The target is adenylosuccinate synthetase from Amniota.

Target sequence: MTLTNVVLCSLALTKLDILDVLDEIKIGVAYKLGGKRIPYFPANQEILQKVEVEYETMPGWKTDTTGARKWEDLPPKAQNYIRCVENHVGVPVKWVGVGKSRESMIQLF

Starting minibinder sequence: DEESLEEAVRRAIRRFLRRNRSRSRRSQRVVRRLAILMHTIVEQIKEQGNPELAEEALDIIVHVVEQ

Structure prediction before any mutation:
């Protein structure tokens, strides 16, 4: 079964810089309905309006990231946020965008 | 504004999930986790009361790249 374990996905996270101003960063880790975690995003609009999101909270970096061009330029707290996203989603982040131009895409691997 | 930001977010998430419906079972799990992330980002920007950033958050694009 080794062939089925090849990494099939990676992520590109764009516009990371919109988070620069936040004091805290919340990461949604689960949807909840009636106080219980559910494994899916409801298709029914009526149920969807009742859904709550469970969060994990991390400190914000409050630093301008738009000038970053490589991983090492990112604030440590932004690096931690990206790694936390990888852990919750279960796939690696390959690209991070920190601005409006294509020059602001940072390749991680 | 004819549509509240929360309604726009939920519509964007539903569209994102529909667009990725044909992906593998593993990729579907990733897509569902990303939908939670999109929801989280918009809610945080809304709490700060910055409408320009809230609209920009709707443009956050997370791409699932399959090998």
């Amino acid at each position: 079964m080794t062939l089925t374990n090849v990494v099939l996905c990676s992520l590109a996270l764009t516009k990371l810089d919109i988070l620069d101003v936040l004091d805290e960063i919340k990461i949604g880790v689960a949807y909840k309905l009636g106080g219980k975690r559910i494994p899916y995003f409801p298709a029914n609009q009526e149920i969807l309006q009742k859904v709550e999101v469970e969060y994990e909270t991390m400190p914000g970096w409050k630093t301008d990231t738009t000038g970053a061009r490589k991983w090492e330029d990112l604030p440590p707290k932004a690096q931690n946020y990206i790694r936390c996203v990888e852990n919750h989603v279960g796939v690696p982040v390959k690209w991070v965008g920190v601005g409006k131009s294509r020059e602001s895409m940072i390749q991680l691997f | 504004d004819e549509e509240s930001l929360e309604e726009a977010v939920r519509r964007a998430i539903r569209r994102f999930l529909r667009r990725n419906r044909s992906r593998s079972r593993r990729s579907q799990r990733v897509v569902r986790r990303l939908a939670i992330l999109m929801h989280t980002i918009v809610e945080q920007i809304k709490e700060q009361g910055n409408p320009e950033l809230a609209e920009e958050a709707l443009d956050i694009i997370v791409h699932v790249v399959e090998q």

Every structure and binding outcome here is predicted by computer, and none has been measured.

Would the A35F+Q44D+Q48N variant be a stronger or a weaker candidate than the starting design? Weaker, the prediction suggests. All three positions lie in the binder's second helix. A35 makes a backbone hydrogen bond to the target's Y31, Q44 hydrogen-bonds to the backbone of target E24 and K26, and Q48 only grazes the target. The variant yields no reliable complex. A shorter aspartate may miss glutamine's partners, but no single substitution can be blamed.

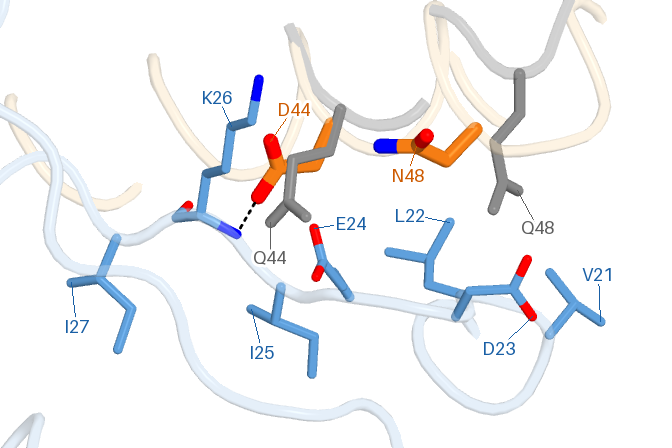
Q44D and Q48N are shown beside target residues V21 through I27, with old side chains gray, new ones orange and target residues blue. Each close-up shows one of several predicted models, with close polar atoms joined by dashes; only those that persist from model to model count as bonds in the text.

Does E66D undermine what the starting design does well? No, its predicted binding keeps pace. In the binder's tail, E66 pairs backbone to backbone with the target's L8, whereas aspartate only brushes L8 and C9. That pairing seems dispensable here, but with nothing gained, E66 stays.

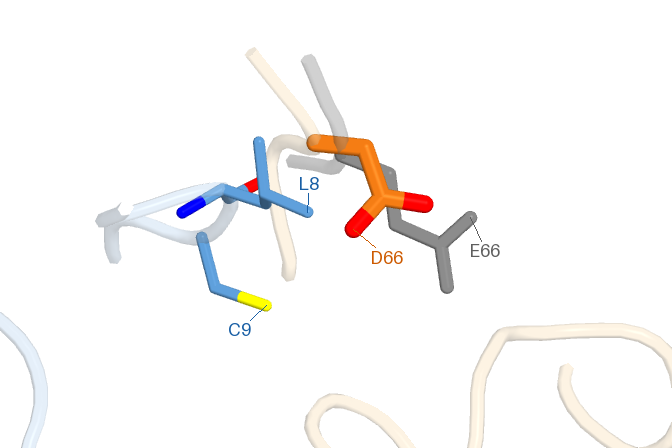
E66D is shown with the target's L8 and C9.

Does L53K help or harm binding? It is predicted to help, and the variant becomes the current lead. Leucine, in the third helix, hardly reaches the target's I18 and V21, and lysine makes no lasting contact. The contacts do not explain the gain, though a charged side chain may suit a largely exposed position.

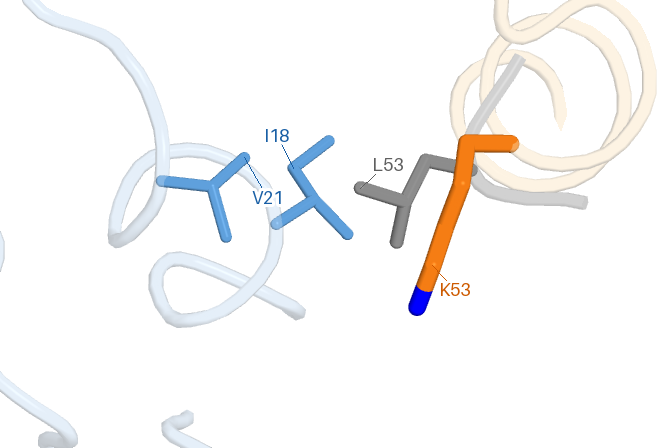
L53K is shown with the target's I18 and V21.

Would the E56L variant be a stronger or a weaker candidate than the current lead? Weaker, by the model's estimate. E56, also in the third helix, lies at the fringe of the target's K15, and leucine finds no consistent partner. Binder R32 gains a hydrogen bond to the backbone of target P39, but glutamate is kept, perhaps favored by the nearby positive charge.

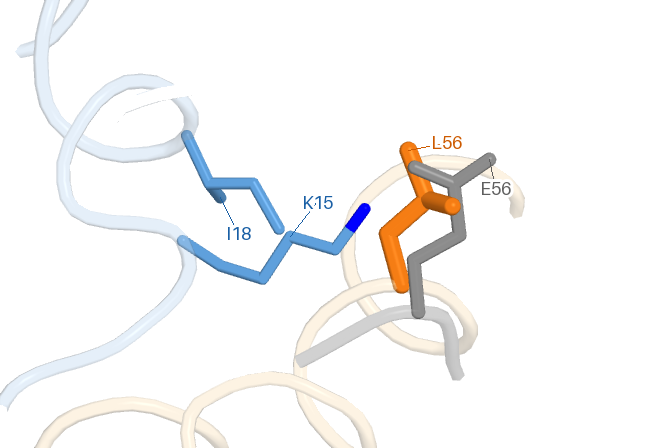
E56L is shown with the target's K15 and I18.

Does I60V undermine the current lead? Yes, predicted binding falls. I60, in the loop before the binder's strand, rests against the target's K15 and I18. Valine makes a backbone hydrogen bond to target T14 but gives up that packing, probably because it is a carbon shorter.

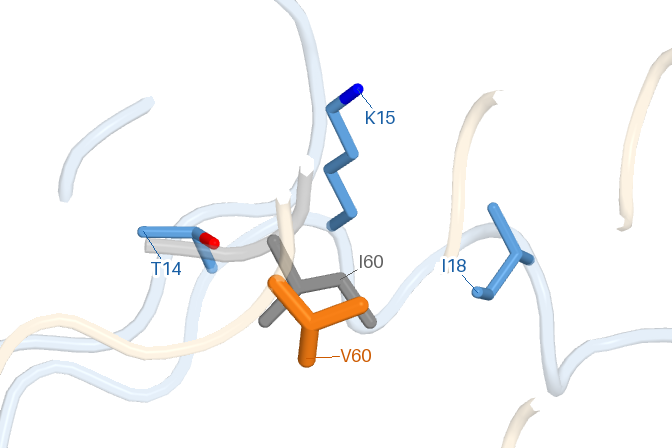
I60V is shown with the target's T14, K15 and I18.

Does I36Y+Q67Y help or harm binding? It is predicted to harm it greatly. I36, in the second helix, lies across the target's strand from G28 to Y31, and the terminal Q67 pairs with the backbone of target L8. With both tyrosines, no dependable binding arrangement emerges. A ring may crowd position 36, although the two effects cannot be separated.

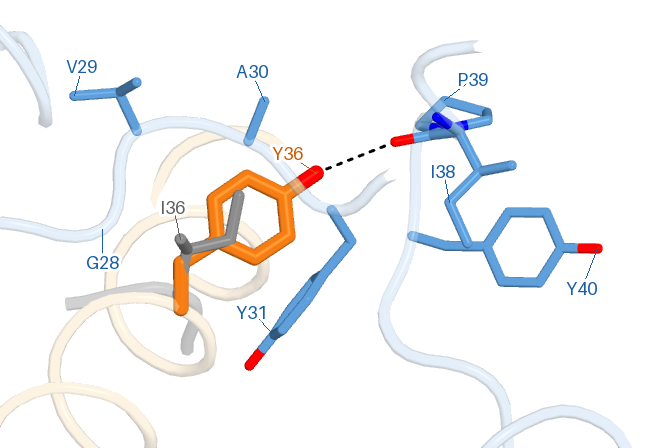
I36Y is shown with the target's G28 through Y31 and I38 through Y40.

Is L34E+Q67T a stronger or a weaker candidate? Much weaker, as modelled. L34, in the second helix, touches the target's L11 and V89, while Q67 holds the tail to target L8. The model cannot place this variant with confidence. A charge against those hydrophobic residues is a plausible cause, but threonine may contribute.

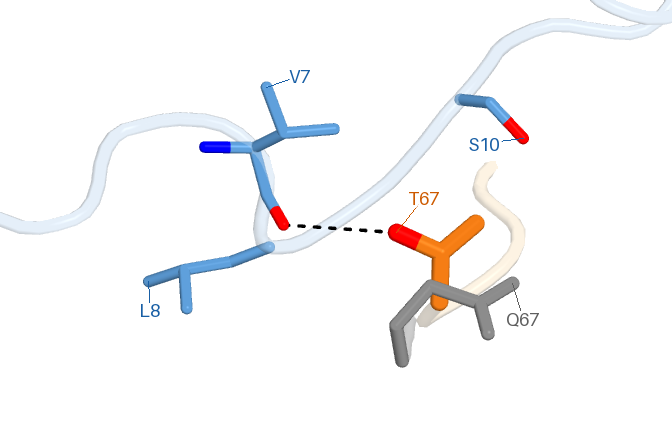
Q67T is shown with the target's V7, L8 and S10.

Does L34A undermine the current lead? No, it builds on it in the prediction and becomes the new lead. Alanine gives up the target's L11 and only skims V89. Elsewhere, binder I60 loses target I18, but R33 gains a hydrogen bond to the backbone of target V89, I61 pairs with target T14, and V62 packs against target L13. A small, uncharged side chain may let its neighbors settle better.

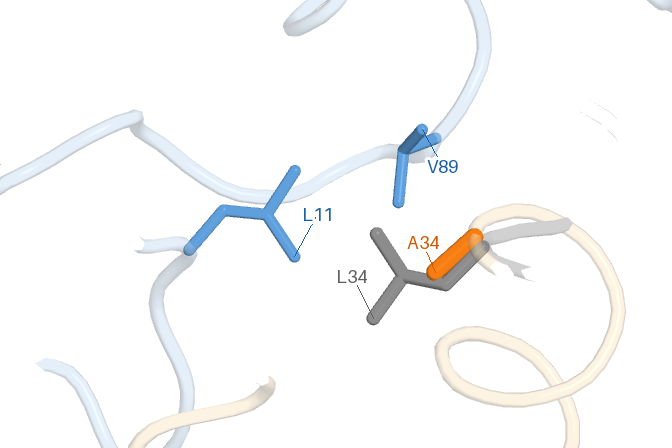
L34A is shown with the target's L11 and V89.

Does Q67M help or harm predicted binding? Neither, really. Methionine keeps the backbone pairing with the target's L8 and adds packing along V7 to S10 and against F109. These extra contacts at the binder's tip bring no clear benefit, so glutamine stays.

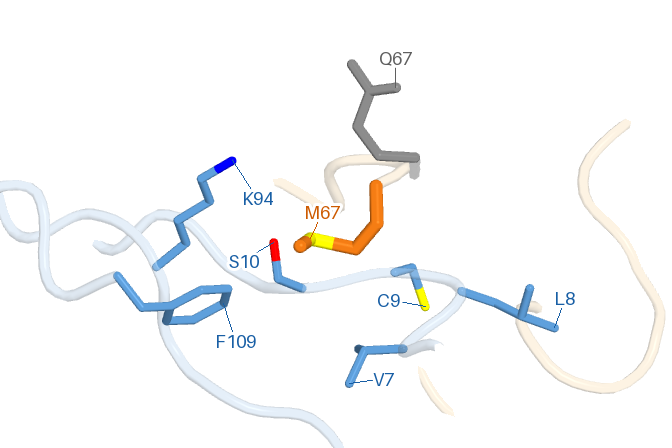
Q67M is shown with the target's V7 through S10, K94 and F109.

Would I13V+H63Y make a stronger or a weaker candidate? Stronger, it seems from the model, and both substitutions carry forward. In the first helix, valine meets the target's F41 just as isoleucine does. In the strand, tyrosine preserves histidine's backbone pairing with target A12 while its side chain packs on T14 instead of A12. That contact may help, but neither substitution is tested alone.

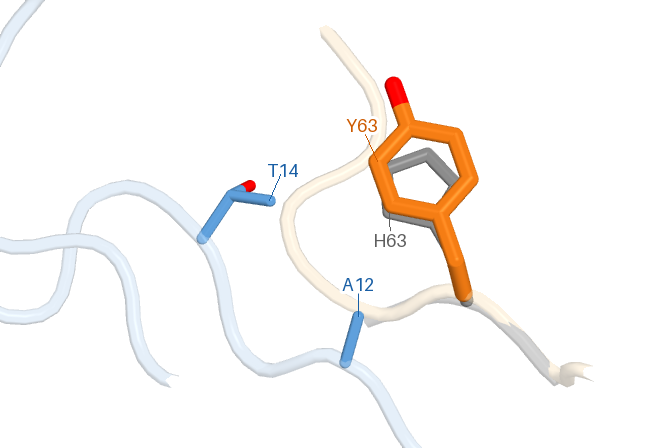
H63Y is shown with the target's A12 and T14.

Does R33W+K53V+V65R undermine the current lead? Yes, severely, according to the prediction. R33, in the second helix, packs against the target's V89 and hydrogen-bonds to its backbone. K53 in this lead touches target I18, and V65 in the strand pairs with target S10. The variant has no trustworthy bound structure. Tryptophan lacks arginine's flexible reach, but any of the three changes could be responsible.

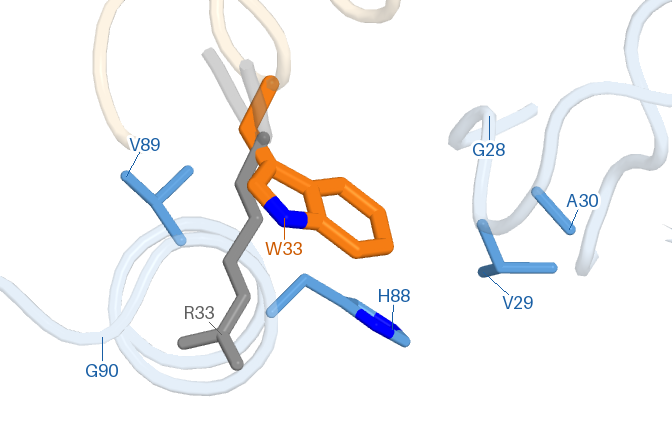
R33W is shown with the target's G28 through A30 and H88 through G90.

Does V62F help or harm? Neither, as far as predicted binding goes. Both side chains pack from the binder's strand onto the target's L13. There appears to be room for a larger hydrophobic group but no reward for it, and valine remains.

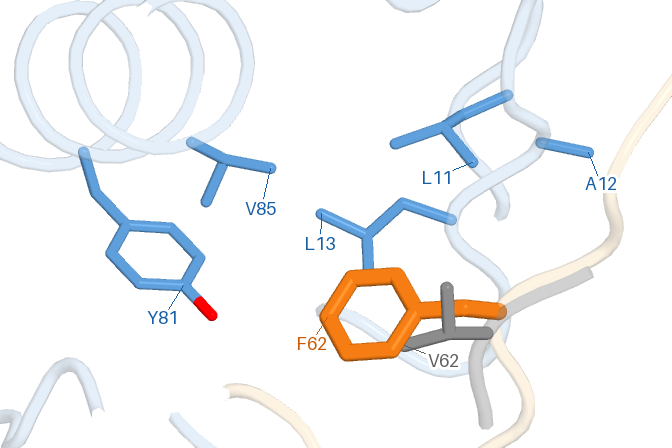
V62F is shown with the target's L11 through L13, Y81 and V85.

Is the I61R variant a stronger or a weaker candidate? Far weaker, the model suggests. I61 joins the start of the binder's strand to the target's T14 through backbone hydrogen bonds, whereas arginine here barely reaches A12 through T14. Distant contacts also go, including binder R26 with target L8 and binder T40 with target K26. In this sequence, the whole binder seems to shift.

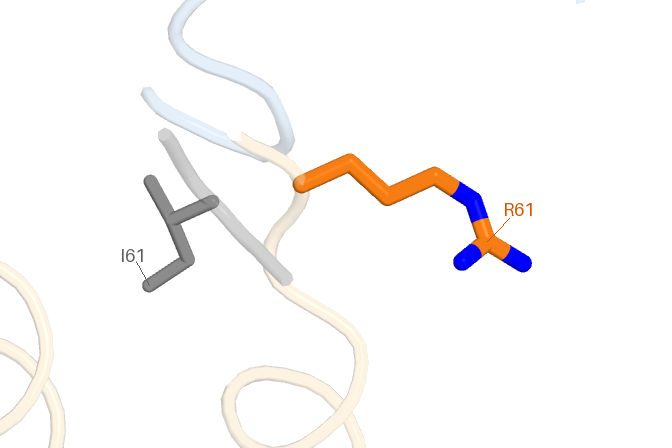
I61R is shown with the old binder laid onto the new pose and no target residue close enough to draw.

Does V30A+R32Q+I61R undermine the current lead? No, it is predicted to improve on it greatly, and all three carry forward. In the second helix, A30 keeps valine's contact with the target's V91 but drops C9. Where R32 only grazes target P39, glutamine packs on Y40 and hydrogen-bonds to the backbone of F41. Binder I36 also gains target P39 and Y40, and this time R61 retains the bonds to T14. Since I61R alone fares badly, one or both helix substitutions probably supply a setting in which arginine fits.

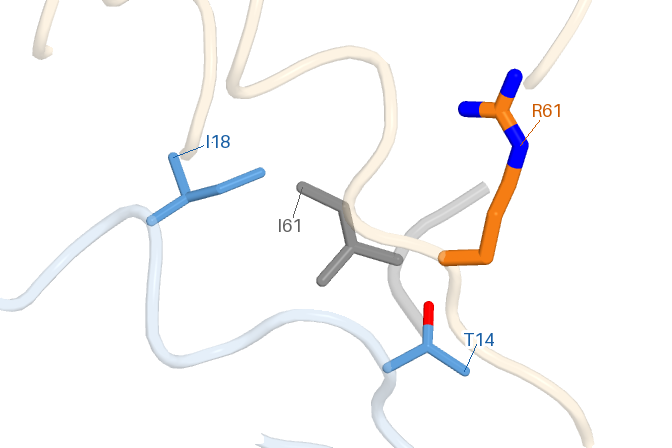
I61R is shown with the target's T14 and I18.

Does V65H help or harm binding? It harms it, in the prediction. Valine pairs with the backbone of the target's S10, while histidine only brushes L8 through S10. A new salt bridge between binder D59 and target K15 does not compensate. Valine's branched side chain favors strand geometry, which may keep the pairing in place.

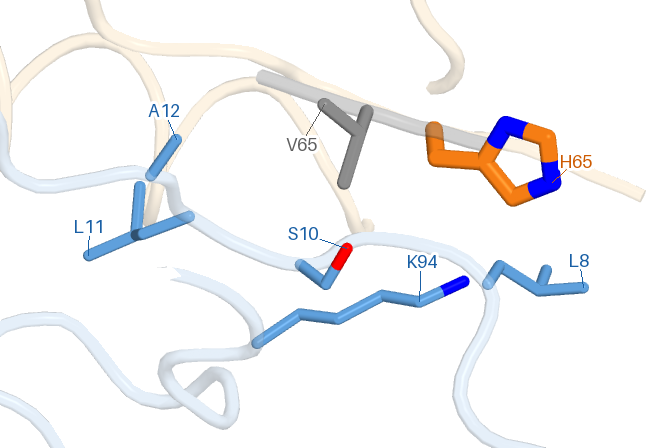
V65H is shown with the target's L8, S10 through A12, and K94.

Would L37I give a stronger or a weaker candidate? A much weaker one is expected. Leucine reaches from the second helix to the target's V85, whereas isoleucine meets I27 instead. Further along, binder Q44 and E47 lose target Y55, and binder I45 trades target L22 for I18. Branching closer to the backbone may reposition the helix, even with the same size and hydrophobicity.

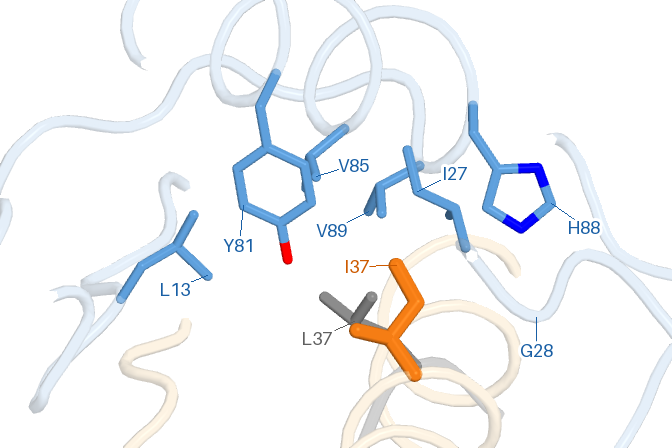
L37I is shown with the target's L13, I27, G28, Y81, V85, H88 and V89.

Does R26L undermine the current lead? Yes, predicted binding drops sharply. Arginine, early in the second helix, packs against the target's L8, and leucine holds no stable contact. The binder's contacts from Q44 and E47 to target Y55, and from I45 to target L22, vanish again. Reach may matter more than hydrophobicity here.

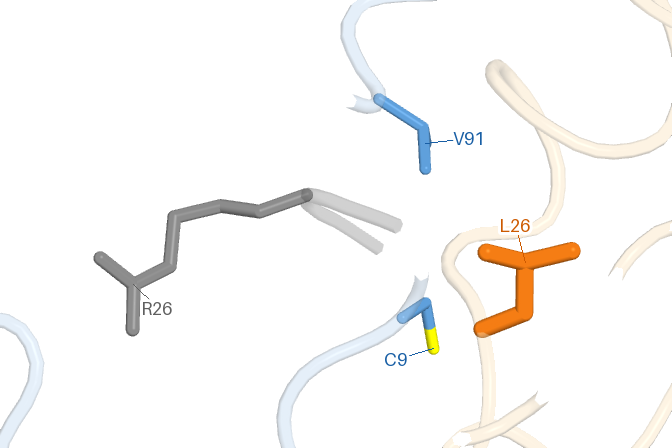
R26L is shown with the target's C9 and V91, the old binder laid onto the new pose.

Does Q48E help or harm binding? It is computed to do considerable harm. Glutamine, at the far end of the second helix, only skirts the target's L22 and E24. Glutamate packs on L22, but binder I45 loses that residue, and Q44 and E47 lose target Y55. Repulsion from the target's acidic D23 and E24 could be the reason.

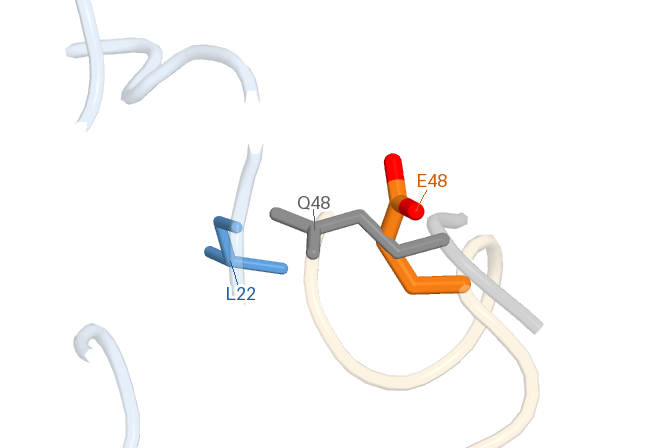
Q48E is shown with the target's L22.

The best design overall carries I13V+V30A+R32Q+L34A+L53K+I61R+H63Y. It is predicted to bind far better than the starting design, with a confidently modelled interface.

Final sequence: DEESLEEAVRRAVRRFLRRNRSRSRRSQRAVQRAAILMHTIVEQIKEQGNPEKAEEALDIRVYVVEQ

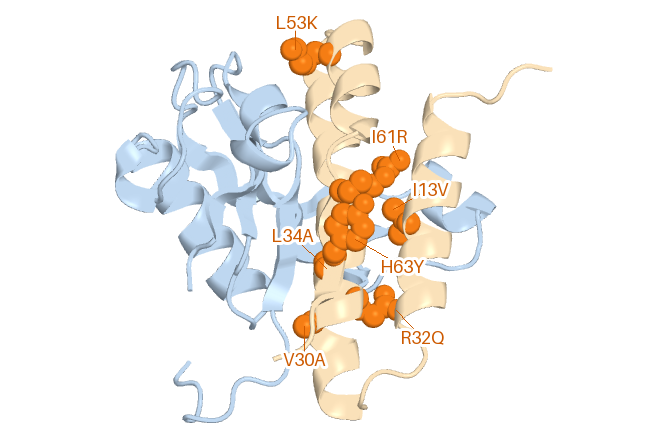
The whole final complex is shown with the target pale blue, the binder pale orange and side chains that differ from the start as orange spheres.

The predictions favor a binder whose strand pairs with the target's S10, A12 and T14 through positions 65, 63 and 61. Valine suits 65, either valine or phenylalanine serves at 62, and isoleucine at 60 covers the target's K15, I18 and L19. Tyrosine at 63 and arginine at 61 succeed only as parts of combinations. The binder's first helix presents hydrophobic V13 and L17 to target F41.

Along the second helix, the predictions favor a long arginine at 26 against target L8, a small alanine at 34, and leucine at 37 against target V85. The pairing of A30 with Q32 accompanies a closer fit to target Y40 and F41, with binder I36 packing alongside. Polar T40, Q44 and E47 hydrogen-bond to the target's G28, K26 and Y55 respectively, while binder I45 covers target L22.

The modelled results argue against leucine at binder positions 26 or 56, isoleucine at 37, negative charge at 48, shortening 60, histidine at 65, and arginine at 61 without its accompanying helix substitutions. Charged residues are favored at 53 and 56, on the edge of the interface, and extra packing at the binder's tip offers little predicted gain.